Q: The target is a CENP-V/GFA domain-containing protein from Pontibacterium: MSQHSGRRYCGQCHCGNIKYQFETERVLDARNSRECQCEFCLMHRNLYQSDPDGKLVIDVGDAQQLNAYQFGHKTANFLICRNCGVMPVVTSEIDGQLYAVINVNCLQPRLVLAEGESVVPMVFSDEKVGPRLARRKKNWIADVTLTQNIGL
The starting design is a 94-residue minibinder: GSLKERFVKLAYKFKGLLYEAAERAEAQGLEGIAQYSRDEAENVQYWIEEIKKSEGLTKEEYYDYRRRLYRIYMSFKNFIKDDEIMDEFLAILN

Predicted starting complex, target first:
């Protein structure tokens, strides 16, 4: 049995209803976290990472507690847990394919950012839809599986 | 020259600095900053292409495009510790 060379990062919302497993060859470094400076993302202080060659599995235990929130151009779904309010993942469907970034604040354990170190402040407020989707296709996780339990 | 020509010249210089910032960030192992710098350089290129297709720029449009570059500069100002390249960005915007 060959030794797995990739890395697995697991995270979840506070109550555990939305969970993710992110497989990547990269060592995630807190200094590479991206903080979008748009008003919504600043209200949450979310920190994003992705790898276009990585794999993401998202599991939602109770689909009724999933809020797929959209705003602006409505090209992305901010997956917010209705029970605990935490947002572990953002997804975008582009040309029939699902792309995603993870909120690394939801990782267990979390990444460590030492005093004096900084994350990447992203300002894309002047971006039109076309360039925005192109950037996501280039940078976001492109192998994404989302499973939801619709339970009665 | 025309406002269109003035902005396009300024924008190419700004784009070049964004690629230089990306190379410096890569050399320091700061792949997140490098990726962001290259993405913004592509956005600047997109604006250059938009402007080249126009008949010209009004004064208000010219300053709107400059404010977009300034917003990019501000996103770096508090997080990049390389004073030389930050001074170059600011010199272009002044």
């Amino acid at each position: 049995m060959s030794q797995h060379s990739g890395r697995r990062y697991c995270g979840q919302c506070h109550c555990g209803n939305i969970k993710y497993q992110f497989e990547t060859e990269r060592v995630l470094d807190a200094r590479n976290s991206r903080e979008c400076q748009c008003e919504f993302c600043l209200m949450h202080r979310n920190l994003y990472q992705s790898d276009p060659d990585g794999k993401l599995v998202i599991d939602v235990g109770d689909a009724q507690q999933l809020n797929a929130y959209q705003f602006g151009h409505k090209t992305a779904n901010f997956l917010i847990c209705r029970n605990c309010g935490v947002m572990p993942v953002v997804t975008s469907e582009i040309d029939g394919q699902l792309y995603a970034v993870i909120n690394v604040n939801c990782l267990q354990p979390r990444l460590v950012l030492a005093e004096g170190e900084s994350v990447v402040p992203m300002v894309f407020s002047d971006e039109k839809v076309g360039p925005r989707l192109a950037r996501r296709k280039k940078n976001w996780i492109a192998d994404v599986t989302l499973t939801q339990n619709i339970g009665l | 020259g025309s406002l269109k020509e003035r902005f396009v010249k300024l924008a190419y210089k700004f784009k070049g600095l964004l690629y230089e910032a990306a190379e410096r960030a890569e050399a320091q192992g700061l792949e997140g900053i490098a990726q962001y710098s290259r993405d913004e350089a592509e956005n600047v290129q997109y604006w250059i292409e938009e402007i080249k297709k126009s008949e010209g720029l009004t004064k208000e449009e010219y300053y709107d495009y400059r404010r977009r570059l300034y917003r990019i500069y501000m996103s770096f100002k508090n997080f990049i510790k390389d004073d030389e390249i930050m001074d170059e960005f600011l010199a272009i915007l002044n």
Where do they meet?

A: All structures and binding changes here are computed predictions, not experimental observations. The binder's second and third helices lie against target residues V120 to K128, a stretch that runs from hydrophobic to charged. The second helix also reaches the target's N32, P131, R135, K138 and N139.

Q: What do the binder substitutions S37A, D39S and M74E do?

A: They give a poorer predicted binder. In the second helix, D39 packs against target F124 and R135, forms a salt bridge with K138 and hydrogen-bonds to N139; serine keeps only the hydrogen bond. Position 37 makes no steady contact, and E74 just grazes target P121. The pose also shifts, so the cause is unclear.

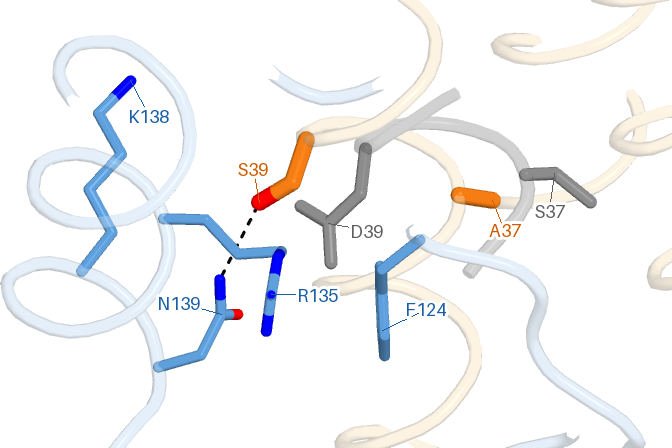
D39S and S37A near target F124, R135, K138 and N139, with old side chains gray, new ones orange and target residues blue. Dashes in these pictures mark polar contacts in a single prediction; only those that persist from model to model count as bonds in the text.

Q: And D39S alone?

A: Computed binding goes down sharply, and no reliable pose emerges. In this baseline, the aspartate's charge and packing appear to help anchor the helix.

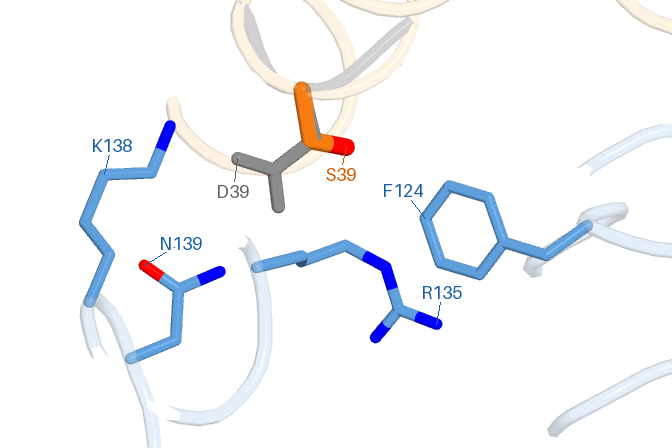
D39S overlaid on the earlier pose, near target F124, R135, K138 and N139.

Q: What about A27K, E31Y and S75A?

A: This is a much poorer predicted binder, with an uncertain placement. In the baseline, A27 has no stable contact, E31 makes a backbone hydrogen bond to target N32, and S75 rests against target V123. Their effects cannot be separated.

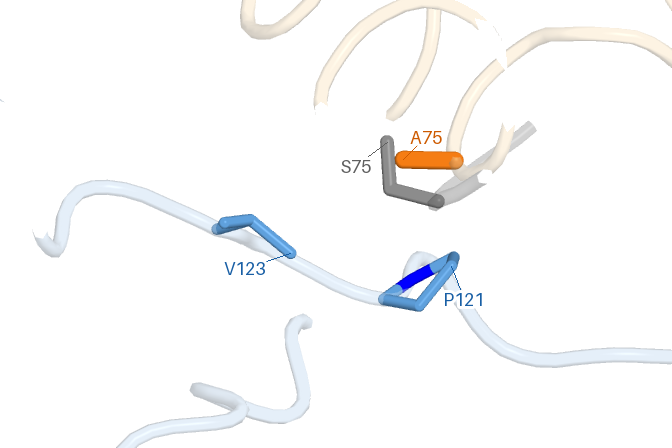
S75A overlaid on the earlier pose, near target P121 and V123.

Q: How do E31R, I33V and F79Q fare?

A: Computed binding is about level, so the baseline stays. The arginine keeps the backbone bond to target N32 but brings positive charge near target R26. Valine, like isoleucine, only brushes target V120. In a binder loop, Q79 keeps phenylalanine's contact with target P121 and loses S118, suggesting the ring is dispensable here.

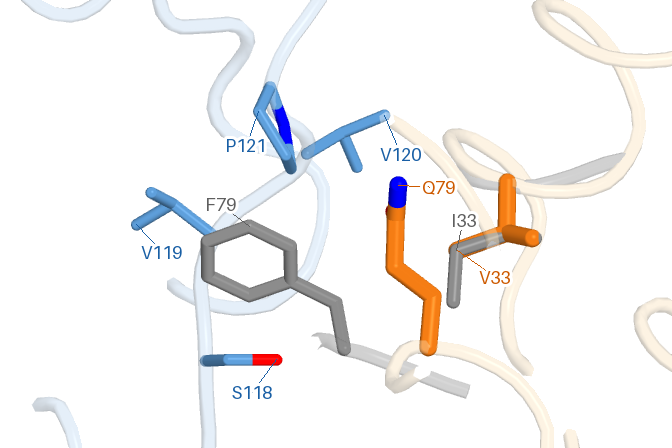
F79Q and I33V beside target S118 to P121.

Q: What does E40F do?

A: Computed binding hardly moves, and the baseline is unchanged. Both side chains pack against target F124, which an aromatic ring should suit. The pose shifts, however: binder L30 and I33 gain contacts with target N32, while binder Y36 loses V120 and V123, and D39 loses F124. These changes may cancel.

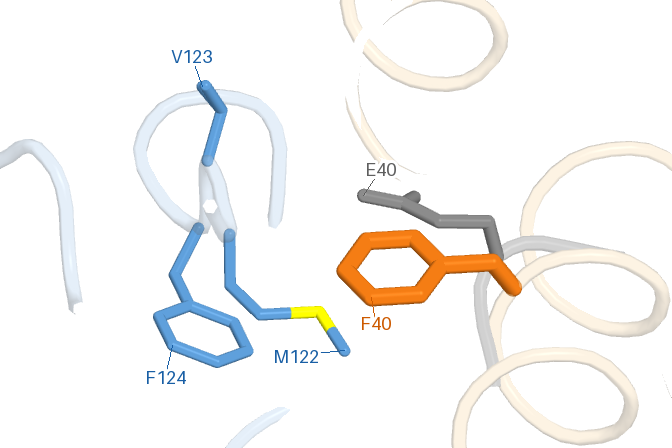
E40F beside target M122, V123 and F124.

Q: What happens with Y46L, W47K and F79W?

A: Computed binding goes down steeply, with no dependable pose. Binder Y46 normally lies against target K128 and P131, and W47 against D126. Losing both broad rings could matter, as could the extra bulk at 79, beside target S118 and P121.

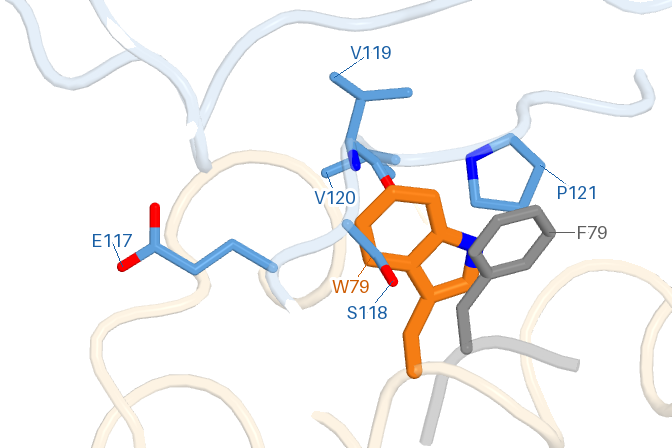
F79W overlaid on the earlier pose, near target E117 to P121.

Q: And Q35E, Y36E and F79Y?

A: The variant is a poorer predicted binder. E35 trades packing on target N139 for a salt bridge with R26. E36 pairs with target R34 and keeps M122, but lacks tyrosine's contacts with V120, V123 and F124. Y79 leaves target S118 and P121 as the pose moves. Two new salt bridges apparently do not repay the lost packing.

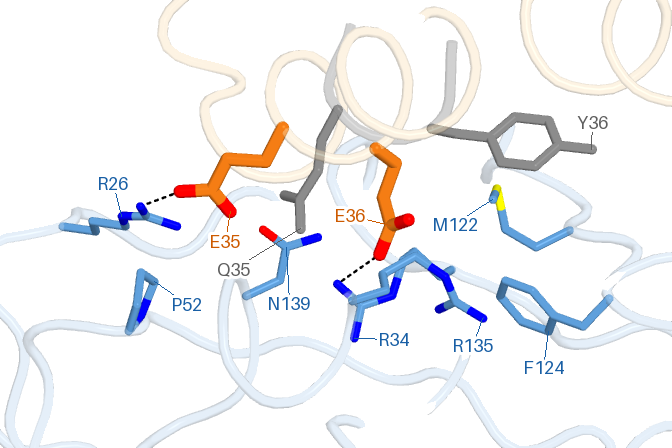
Y36E and Q35E among target R26, R34, M122, F124 and N139.

Q: What about D39N, R68Q and R71M?

A: Computed binding goes far down, and the pose is unresolved. Three charges disappear: D39's, paired with target K138, and those of the third-helix arginines, with R68 touching target D126 and R71 forming a salt bridge to it. Lost charge pairing is a plausible cause.

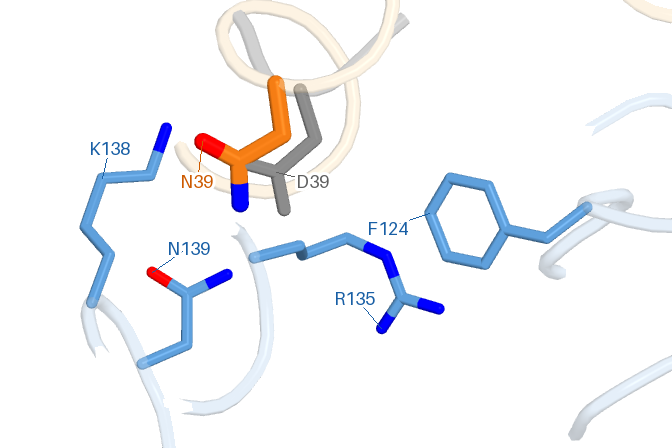
D39N overlaid on the earlier pose, near target F124, R135, K138 and N139.

Q: How do G32T, E40K and W47Y turn out?

A: They make a far poorer predicted binder. T32 keeps glycine's backbone bond and adds packing against target N32 and R34. But the binder shifts, K40 loses target F124, and Y47 loses D126. Contacts gained at one end of the helix seem not to replace those lost farther along.

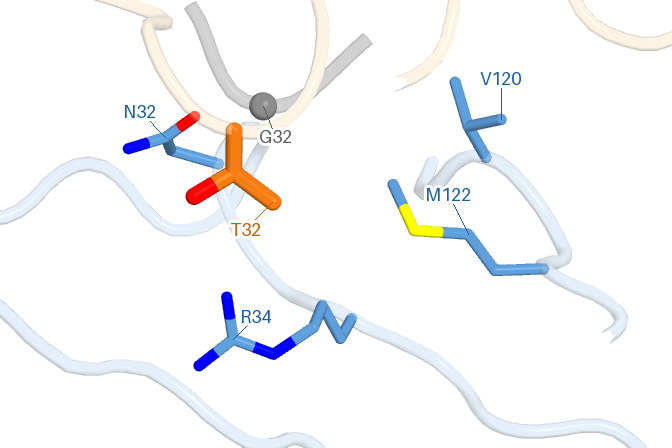
G32T near target N32, R34, V120 and M122.

Q: And G32M, E40L and N43H?

A: Computed binding goes down. M32 adds packing against target N32, S33, R34 and Q49, and L40 keeps F124. H43 loses asparagine's hydrogen bond to target E127. In the altered pose, binder Y46, W47 and E50 lose target P131, D126 and K128 respectively, which may outweigh the gains.

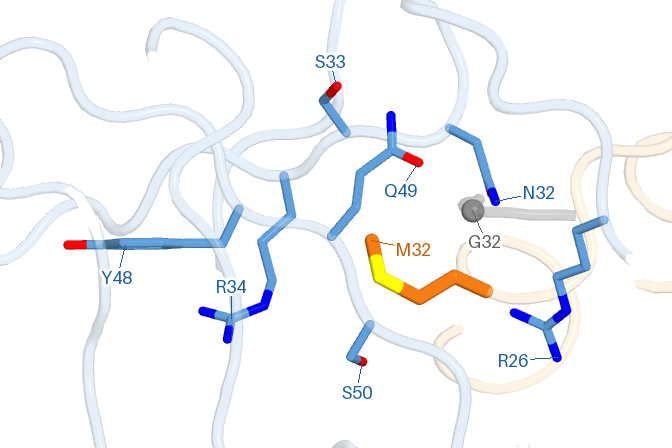
G32M near target N32, S33, R34 and Q49.

Q: What do E31K, I33V and E50Q do?

A: The result is a much poorer predicted binder, without a credible pose. Q50 cannot form glutamate's salt bridge to target K128, and lysine at 31 may bring positive charge near target R26. Since I33V and a positive residue at 31 are tolerated in an earlier trial, E50Q is the likelier cause, though it is not isolated.

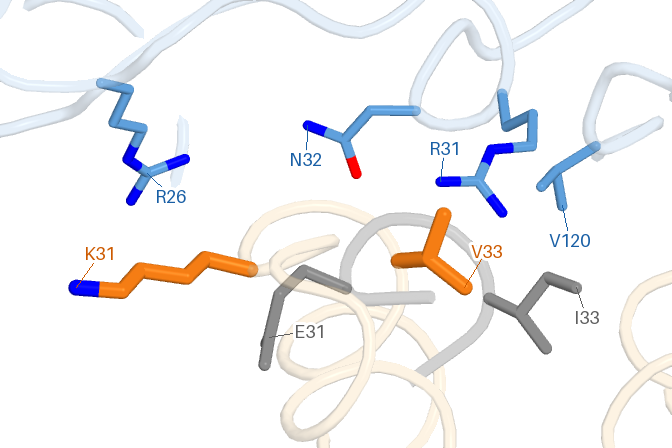
I33V and E31K near target R26, R31, N32 and V120.

Q: What about A27N, E40F and K81I?

A: This is a better predicted binder and becomes the baseline. F40 packs against target F124, as glutamate does, while positions 27 and 81 have no steady target contact before or after. The pose shifts much as with E40F alone, including D39's loss of F124. That lone substitution is neutral, so the contacts do not explain the gain.

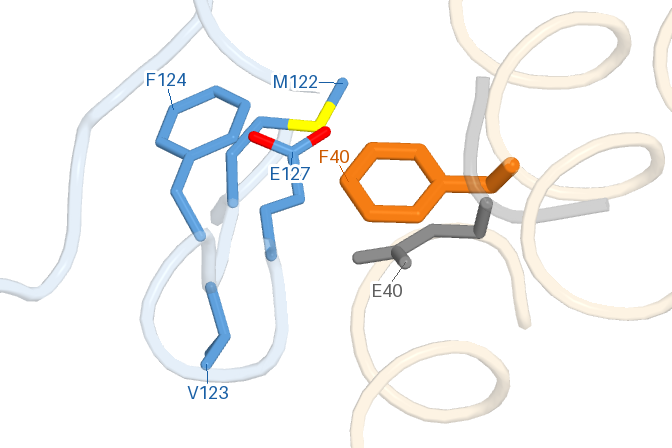
E40F beside target M122, V123, F124 and E127.

Q: What does D39S do on this baseline?

A: Computed binding goes up greatly, and the substitution is kept. Serine gives up the salt bridge to target K138, retains the hydrogen bond to N139 and packs against R135. Binder Y36 gains a hydrogen bond to target W140 and Y46 regains K128 and P131, while L30 loses D29. The same substitution lowers computed binding on the starting design, so context matters. Perhaps, with the aspartate already off F124, a smaller side chain lets this helix settle better.

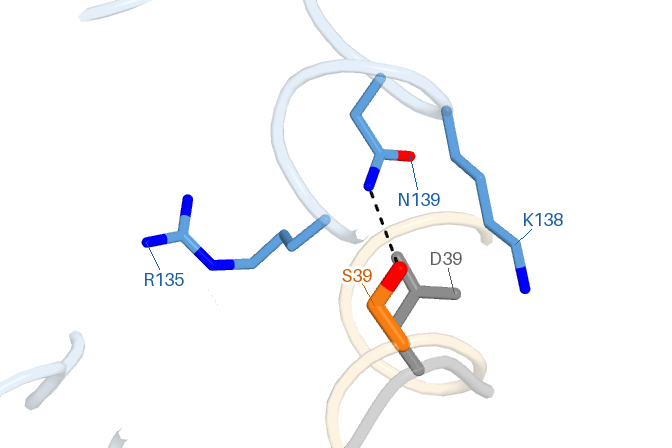
D39S near target R135, K138 and N139.

Q: And R71H?

A: Computed binding is essentially unchanged, so R71 stays. Histidine keeps the packing against target V123 but loses the salt bridge to D126. Binder R67 forms one instead, probably compensating.

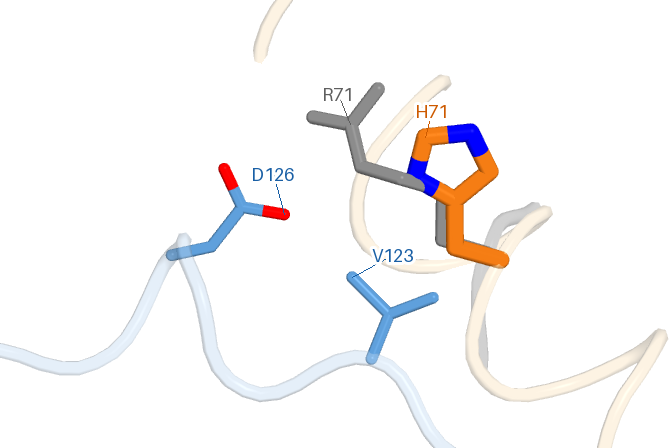
R71H beside target V123 and D126.

Q: What happens with N43P?

A: Computed binding goes down heavily, and no trustworthy pose remains. Proline removes the hydrogen bond to target E127 and, lacking a backbone NH, probably distorts the second helix.

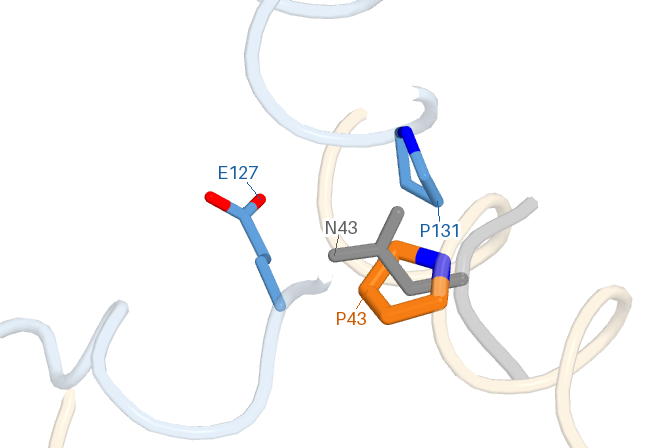
N43P overlaid on the earlier pose, near target E127 and P131.

Q: How do E31D, F40W and S75T fare?

A: They yield a far poorer predicted binder that cannot be placed reliably. In the baseline, E31 forms a salt bridge with target R26, F40 packs against F124, and S75 touches M122 and hydrogen-bonds to P121's backbone. A shorter acid, larger ring or branched side chain could each spoil the fit.

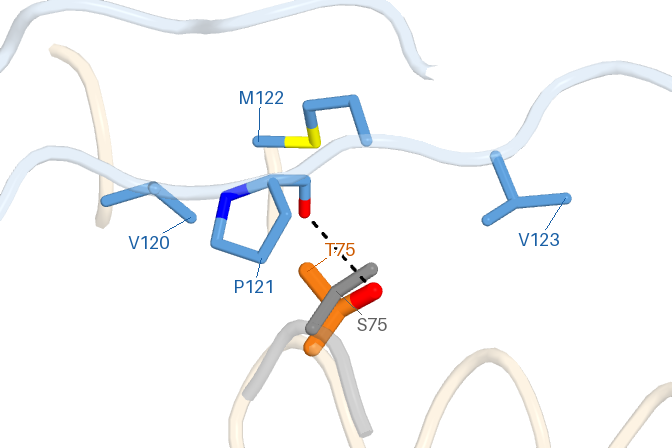
S75T beside target V120 to V123.

Q: Which design is best overall?

A: The one carrying A27N, D39S, E40F and K81I is a far better predicted binder than the start, with a confidently modelled interface: GSLKERFVKLAYKFKGLLYEAAERAENQGLEGIAQYSRSFAENVQYWIEEIKKSEGLTKEEYYDYRRRLYRIYMSFKNFIIDDEIMDEFLAILN

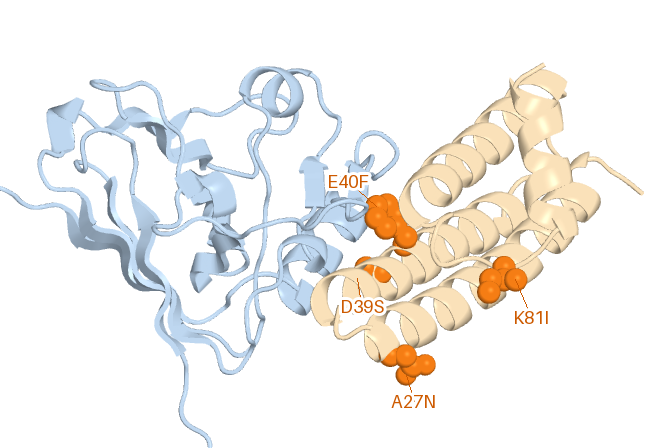
The final complex, with the target pale blue, the binder pale orange and side chains that differ from the start as orange spheres.

Q: What does this target want from a binder?

A: The predictions favor contact along the whole second helix. At one end, the backbone of binder G32 and I33 bonds to target N32, while E31 and Q35 engage R26. In the middle, aromatic Y36 and F40 cover target F124, and the tyrosine also hydrogen-bonds to R34, R135 and W140. Small, polar S39 suits target R135 and N139, but only alongside the other retained substitutions.

Farther along, the favored design has N43 bonding to target E127, rings at 46 and 47 against P131 and D126, and acidic E50 paired with K128. The third helix supplies a positive charge for target D126 and a small hydroxyl side chain at 75 for P121's backbone.

The predictions argue against proline at 43 and, less firmly because those substitutions come in groups, against removing the rings at 36, 46 and 47, neutralizing several paired charges, or enlarging G32.